User: The target is the protein-export protein SecB: MADDTTPDFTPETLTNGEDNSPAIGLISQYVKDLSFENPNAPAVYQWQSAPQMDVQFNIGAEGVGENLFEVTLKIDVTAKNDEGTGFVVELKYAGLFGVRNIPEDQLQPFFLAEAPRILFPFARRVVADAVRDGGFPPFLLEPIDFHGLFQQQLQAQQGDGQTMAAPAGEA

The starting minibinder is: GRVSVLFRQLSPNRFMLVFLYEDGVLPAMNMYILNIEEPADRAELRRIGEALVAASDEEVLELRRVFEEFLRRRRERNQ

A model of the two together, with the target as the first chain:
Amino acid sequence: MADDTTPDFTPETLTNGEDNSPAIGLISQYVKDLSFENPNAPAVYQWQSAPQMDVQFNIGAEGVGENLFEVTLKIDVTAKNDEGTGFVVELKYAGLFGVRNIPEDQLQPFFLAEAPRILFPFARRVVADAVRDGGFPPFLLEPIDFHGLFQQQLQAQQGDGQTMAAPAGEA
Amino acid sequence: GRVSVLFRQLSPNRFMLVFLYEDGVLPAMNMYILNIEEPADRAELRRIGEALVAASDEEVLELRRVFEEFLRRRRERNQ
Repeated sequence: MADDTTPDFTPETLTNGEDNSPAIGLISQYVKDLSFENPNAPAVYQWQSAPQMDVQFNIGAEGVGENLFEVTLKIDVTAKNDEGTGFVVELKYAGLFGVRNIPEDQLQPFFLAEAPRILFPFARRVVADAVRDGGFPPFLLEPIDFHGLFQQQLQAQQGDGQTMAAPAGEA
Repeated sequence: GRVSVLFRQLSPNRFMLVFLYEDGVLPAMNMYILNIEEPADRAELRRIGEALVAASDEEVLELRRVFEEFLRRRRERNQ
């Protein structure tokens, strides 16, 4: 879309009223929901067995306006052992993203890989702070390679020659 | 594919299962990282996970219900 016709004698006045470059930007990020449960305090602090951690992540996106999407990273952590439940943390951490001129087939990698990559470091700190405030040893979620997971799943299902949403262009 | 599945054993007792929903503009990902102490539960999860990875798109929905029932039964067992 560019443009244009710029006459030879015209100063560089931009008469194009529109910047059509593709863009995605983070507008804001925030906790939508956070709960922490410590059901066996204070006895839990004397338990002998190390806790085992179960973690569940849910990543989803929702349109919330024209060219506006909220990506939510939901994290559920349960710490337990043979003596009972140590703690439970539930976090919904979100980012509001503005989108301009991005083809649909490019939104999936952003929402499933890049947005969680951006949000996860902040979300993991919220979880870590909650666990620390519950009186437990430091707990920091391990880094996750969201881009690697996304690519690996696509390649495992479709082979090396990854295609866009349409079947044209297979290698 | 509408749903892609990754299943991986991370250590003797730790497993990762990922569901990736790729249809449309609003995709989603569900990821589970589970510590399974009981040998029978590990064997059952391994069987479910391997079946999910090999499943067609039609079969994945049925097998996901099996997985969610496995999680429900496990949560209901104390300790």

Reply: All structures and binding effects here come from computation, not measurement.

User: Binder Asn30 hydrogen-bonds to SecB Asn58, and binder Glu37, in a loop, rests against SecB Gln52. Is Asn30Gln+Glu37Arg predicted to bind more strongly than the start, or more weakly?

Reply: More strongly, so it becomes the current lead. Gln30 keeps the hydrogen bond, while Arg37 stays against Gln52 and adds a bond to the backbone of SecB Ala50. That extra anchor may help, though neither swap is tested alone.

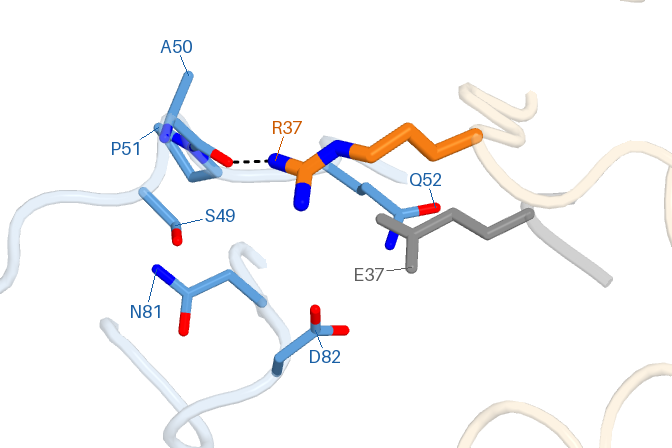
Glu37Arg near SecB Ala50 and Gln52, with the old side chain gray, the new one orange and target residues blue. Each close-up shows one of several predicted models, with close polar atoms joined by dashes; some don't hold up in repeat predictions, and the text doesn't count them.

User: Binder Met29 pairs backbones with SecB Ile59 and touches its Leu112; helical binder Arg74 forms a salt bridge with SecB Asp54. Would Met29Leu+Arg74Ile tighten or loosen the predicted grip?

Reply: Loosen it. Leu29 keeps the pairing but leaves Leu112, and Ile74 makes no lasting contact. Losing the charge pair is a plausible cause.

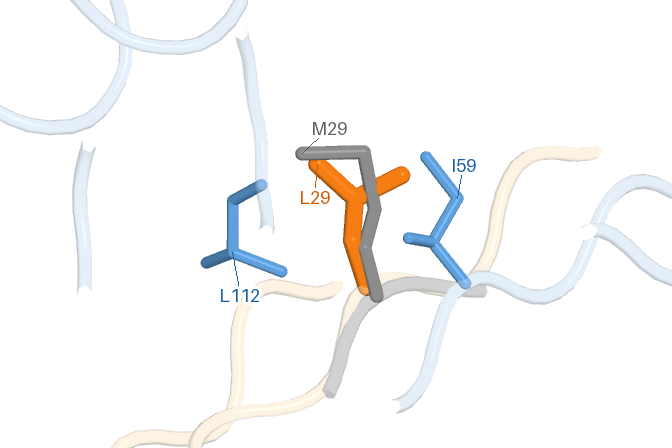
Met29Leu beside SecB Ile59 and Leu112.

User: In the binder's strands, Leu20 touches SecB Leu112 and Gln153, and Leu34 touches SecB Asp54. Tag the prediction for Leu20Phe+Leu34Asp: better, worse or tie.

Reply: Worse, by far. The binder shifts, Phe20 trades Leu112 for SecB Leu149, and Asp34 sits beside Asp54. Repulsion between those acids probably contributes.

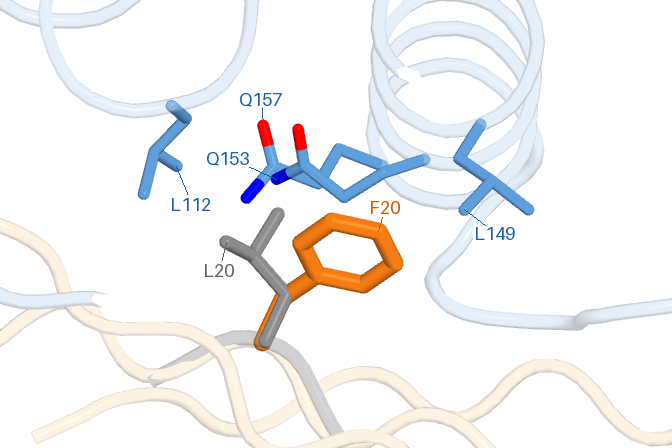
Leu20Phe among SecB Leu112, Leu149 and Gln153.

User: Binder Ala28 grazes SecB Ile59 and Leu112, which its neighbor Met29 contacts more fully. Up, down or flat: predicted binding after Ala28Leu+Met29Phe?

Reply: Down sharply. Both lose Leu112, although Phe29 still pairs with Ile59. The bulkier side chains may fit poorly, but the contacts hardly explain so large a drop.

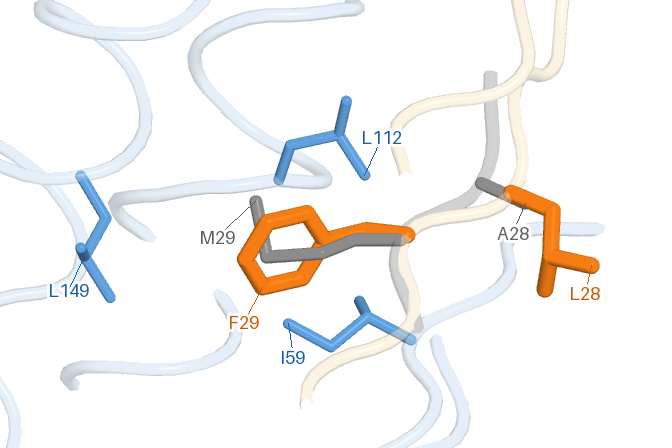
Ala28Leu+Met29Phe near SecB Ile59, Leu112 and Leu149.

User: Binder Tyr32 lies against SecB Gln56 and hydrogen-bonds to it; binder Arg77, in the tail, has a backbone hydrogen bond to SecB Lys80. Would you keep Tyr32Arg+Arg77Lys or drop it?

Reply: Drop it; predicted binding suffers. Arg32 preserves the Gln56 contacts, but binder Lys77 and Arg75 both lose their bonds to Lys80, suggesting a looser tail.

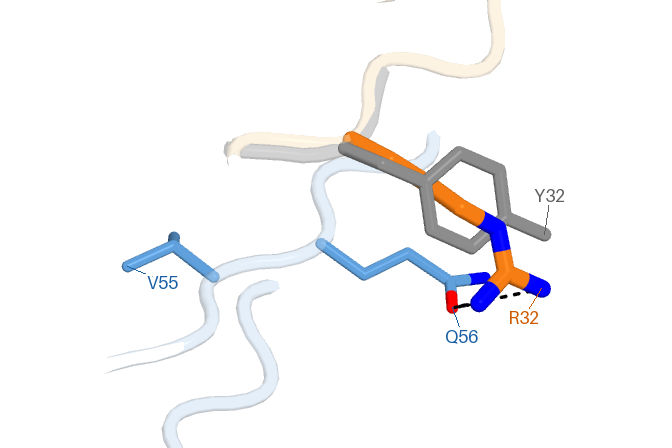
Tyr32Arg beside SecB Val55 and Gln56.

User: On the binder's strands, Ser4 hydrogen-bonds to SecB Gln157, while Asn35 touches SecB Gln52 and makes backbone bonds to its Met53 and Asp54. Is Ser4Thr+Asn35Asp a stronger or weaker predicted binder than the current lead?

Reply: Neither, so the lead stays. Thr4 moves against SecB Gln153, and Asp35 exchanges the Met53 bond for one to Gln52. Gains and losses may cancel.

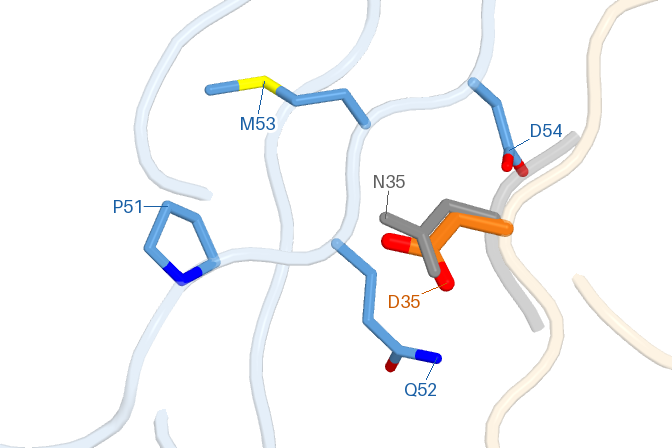
Asn35Asp alongside SecB Gln52, Met53 and Asp54.

User: Binder loop residue Glu22 hydrogen-bonds to SecB Gln157, and binder Arg74 pairs with SecB Asp54. Would Glu22Asp+Arg74Val tighten or loosen the modelled grip?

Reply: Loosen it. Asp22 bonds to SecB Gln108 instead, and Val74 cannot form the salt bridge. As in the Ile74 mutant, binder Arg37 also loses SecB Ala50. The repetition suggests Arg74 matters, without isolating it.

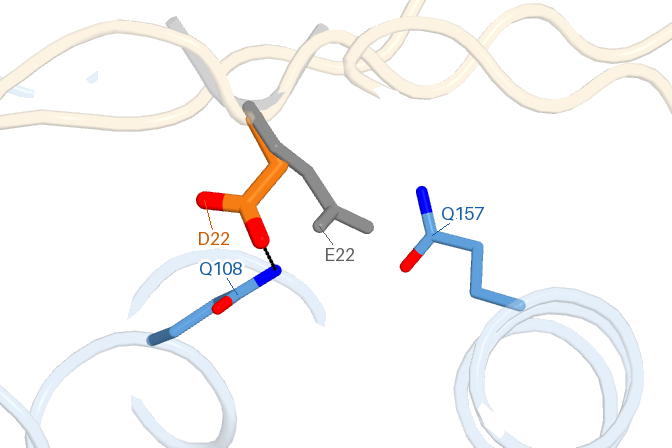
Glu22Asp with SecB Gln108 and Gln157.

User: Binder Arg14 and Arg74 form salt bridges with SecB Glu142 and Asp54, respectively; binder Met31 nestles among SecB Phe57, Ile144 and Leu149. Better, worse or tie for Arg14Phe+Met31Phe+Arg74Leu?

Reply: Far worse in the prediction. No reliable binding arrangement emerges, so the new contacts are unknown. Removing both charges, crowding the pocket with a ring, or both could be responsible.

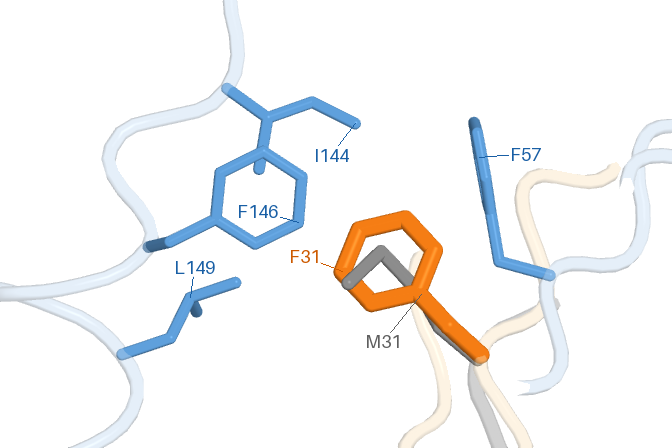
Met31Phe laid onto the earlier design's pose, among SecB Phe57, Ile144, Phe146 and Leu149.

User: Binder Arg14 reaches SecB Glu142 from the second strand, and binder Val25 touches SecB Glu104 from a loop. Up, down or flat: expected binding after Arg14His+Val25Ala?

Reply: Flat, leaving the lead unchanged. Neither new residue holds a steady contact, so both old interactions look dispensable.

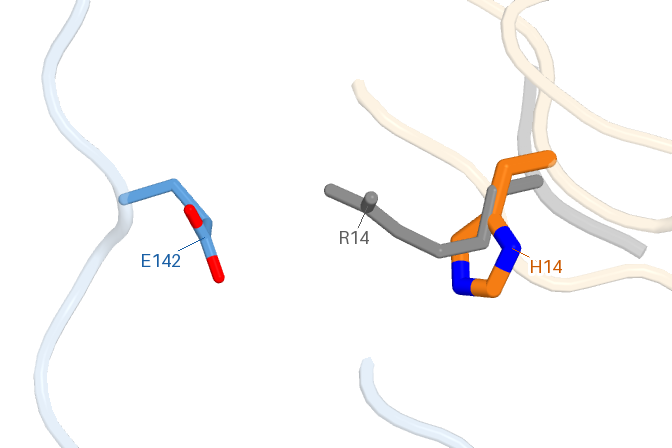
Arg14His near SecB Glu142.

User: Binder Leu6 touches SecB Gln153, binder Pro27 meets SecB Gln108 and Leu112, and binder Leu34 meets SecB Asp54. Keep or drop Leu6Ile+Pro27Trp+Leu34His?

Reply: Drop it; predicted binding suffers badly. The binder cannot be placed with confidence, so contacts offer no explanation. Replacing rigid proline with bulky tryptophan might disturb its loop, though both mutants lacking Leu34 also fare poorly.

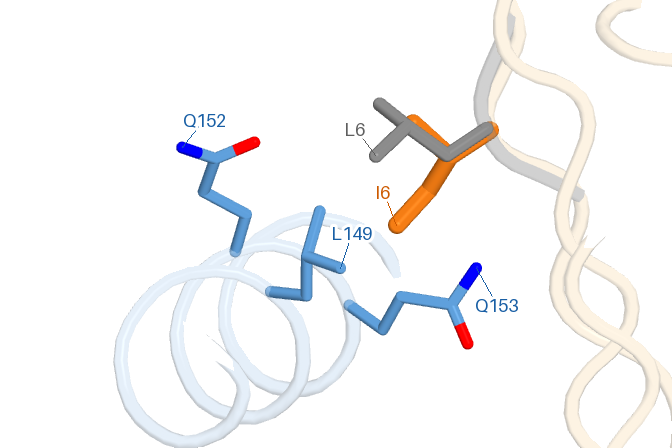
Leu6Ile superimposed on the earlier design's pose, near SecB Leu149, Gln152 and Gln153.

User: Binder Met31 contacts SecB Phe57, Ile144 and Leu149, and binder Asn35 lies along SecB Gln52 to Asp54. Is Met31Ile+Asn35Glu expected to bind more strongly or more weakly?

Reply: More strongly, and it becomes the current lead. Both positions keep their backbone pairing. Ile31 exchanges Ile144 for SecB Phe146, and Glu35 adds a hydrogen bond to the backbone of SecB Met53. Branched isoleucine favors strands and may suit this hydrophobic pocket, but either swap could supply the gain.

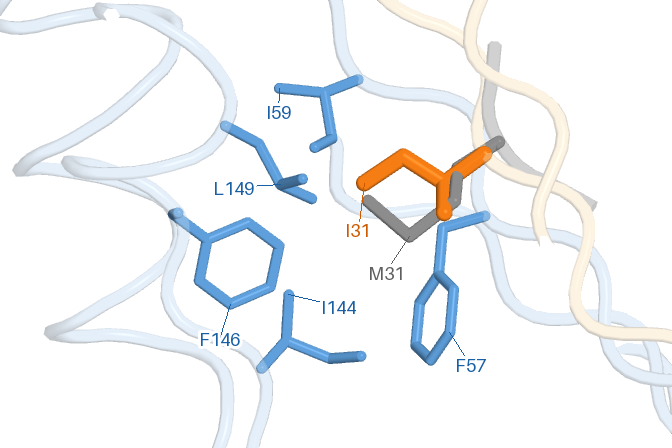
Met31Ile among SecB Phe57, Ile144, Phe146 and Leu149.

User: Binder Ala28 brushes SecB Ile59 and Leu112, binder Tyr32 bonds to and leans on SecB Gln56, and binder Glu38 skims SecB Gln52. Would Ala28Thr+Tyr32Asn+Glu38Asp tighten or loosen the predicted grip?

Reply: Tighten it, making this the current lead. Thr28 makes only light contact, and Asp38 has no steady partner. Asn32 keeps the hydrogen bond, while binder Gln30 now settles against Gln56. A smaller neighbor may give it room, though the contacts leave the gain largely unexplained.

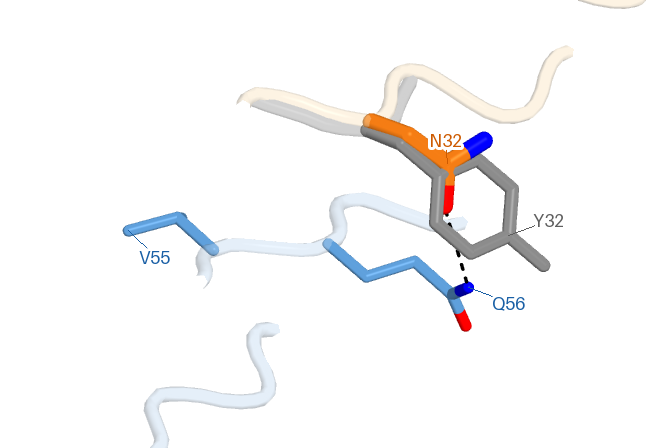
Tyr32Asn beside SecB Val55 and Gln56.

User: Binder Val5, in the first strand, just reaches SecB Gln153, and binder Arg77 has its backbone bond to SecB Lys80. Tag Val5Thr+Arg77Gln: better, worse or tie.

Reply: A predicted tie, so neither swap is kept. Thr5 remains peripheral and Gln77 retains the bond, which apparently does not require arginine.

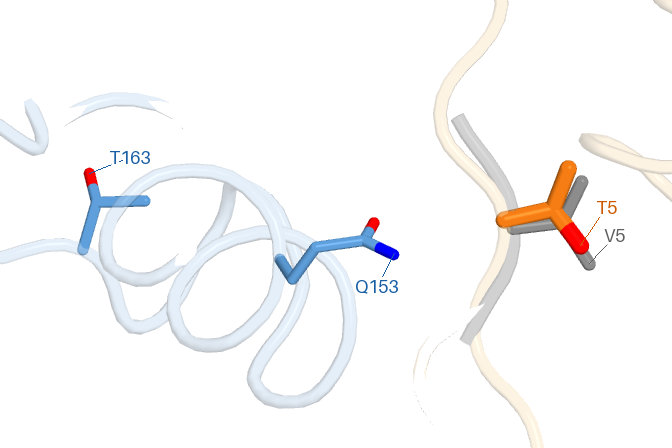
Val5Thr near SecB Gln153 and Thr163.

User: Binder Arg77 and Asn78 both make backbone bonds to SecB Lys80. Up, down or flat: computed binding after Arg77Tyr+Asn78Asp?

Reply: Flat, and the lead stands. Both bonds vanish, but Tyr77 hydrogen-bonds to SecB Glu37 and rests on SecB Thr85 and Val88, while binder Glu76 picks up Lys80. These contacts may compensate.

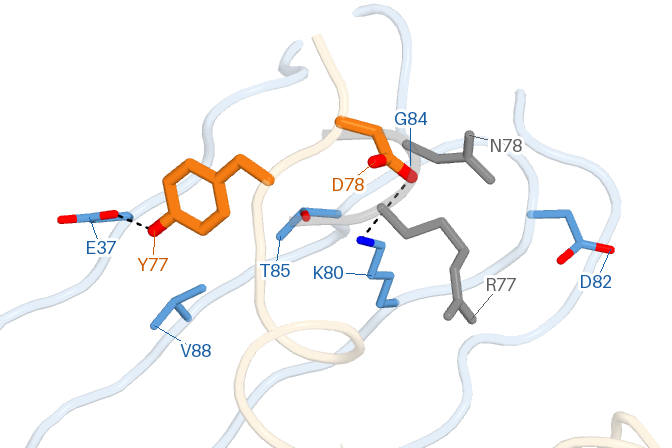
Arg77Tyr+Asn78Asp near SecB Glu37, Lys80, Thr85 and Val88.

User: Binder loop residue Leu26 sits among SecB Ala61, Glu62, Phe69, Glu104 and Phe111, and binder Arg77 bonds to SecB Lys80. Keep or drop Leu26Gly+Arg77Glu?

Reply: Either way; predicted binding hardly shifts, so the lead stays. Glu77 keeps the backbone bond, while Gly26 loses the whole patch. New contacts elsewhere, including binder Leu20 against SecB Phe150, may offset that, or the patch may contribute little.

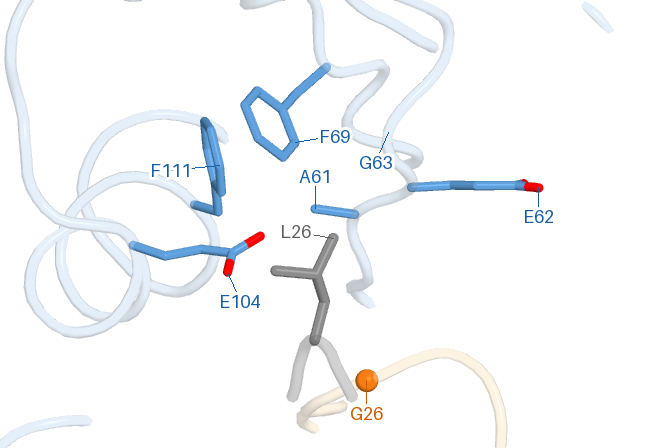
Leu26Gly among SecB Ala61, Phe69, Glu104 and Phe111.

User: Which design comes out best overall?

Reply: The one carrying Ala28Thr+Asn30Gln+Met31Ile+Tyr32Asn+Asn35Glu+Glu37Arg+Glu38Asp. It is predicted to bind far better than the start, with a confidently modelled interface.

Its sequence is: GRVSVLFRQLSPNRFMLVFLYEDGVLPTMQINILEIRDPADRAELRRIGEALVAASDEEVLELRRVFEEFLRRRRERNQ

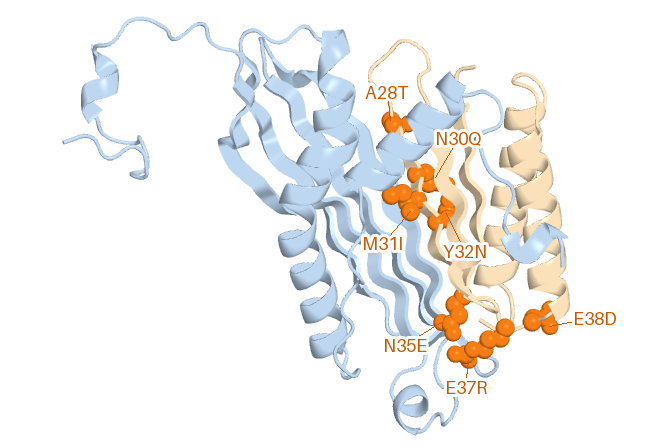
The whole final complex, with SecB pale blue, the binder pale orange and side chains that differ from the start as orange spheres.

User: What does SecB want from a binder?

Reply: The predictions favor a strand that extends SecB's sheet, with binder positions 29, 31, 33 and 35 pairing backbones with SecB Ile59, Phe57, Val55 and Met53. Side-chain preferences are inferences, since every mutant combines swaps.

On the hydrophobic side, they favor binder Met29 against SecB Leu112 and binder Ile31 against SecB Phe57, Phe146 and Leu149. Neutral hydrogen-bonding residues at binder 30 and 32 suit SecB Asn58 and Gln56. Long polar side chains, binder Glu35 and Arg37, reach SecB's backbone, and binder Arg74 complements SecB Asp54.

Binder positions 14, 25 and 26 appear tolerant, as does 77 when the tail keeps a hold on SecB. The predictions argue against an acid at binder 34, a hydrophobic replacement for Arg74, or aromatic rings at 20, 27, 29 and 31, each of which appears only in a mutant that loses ground.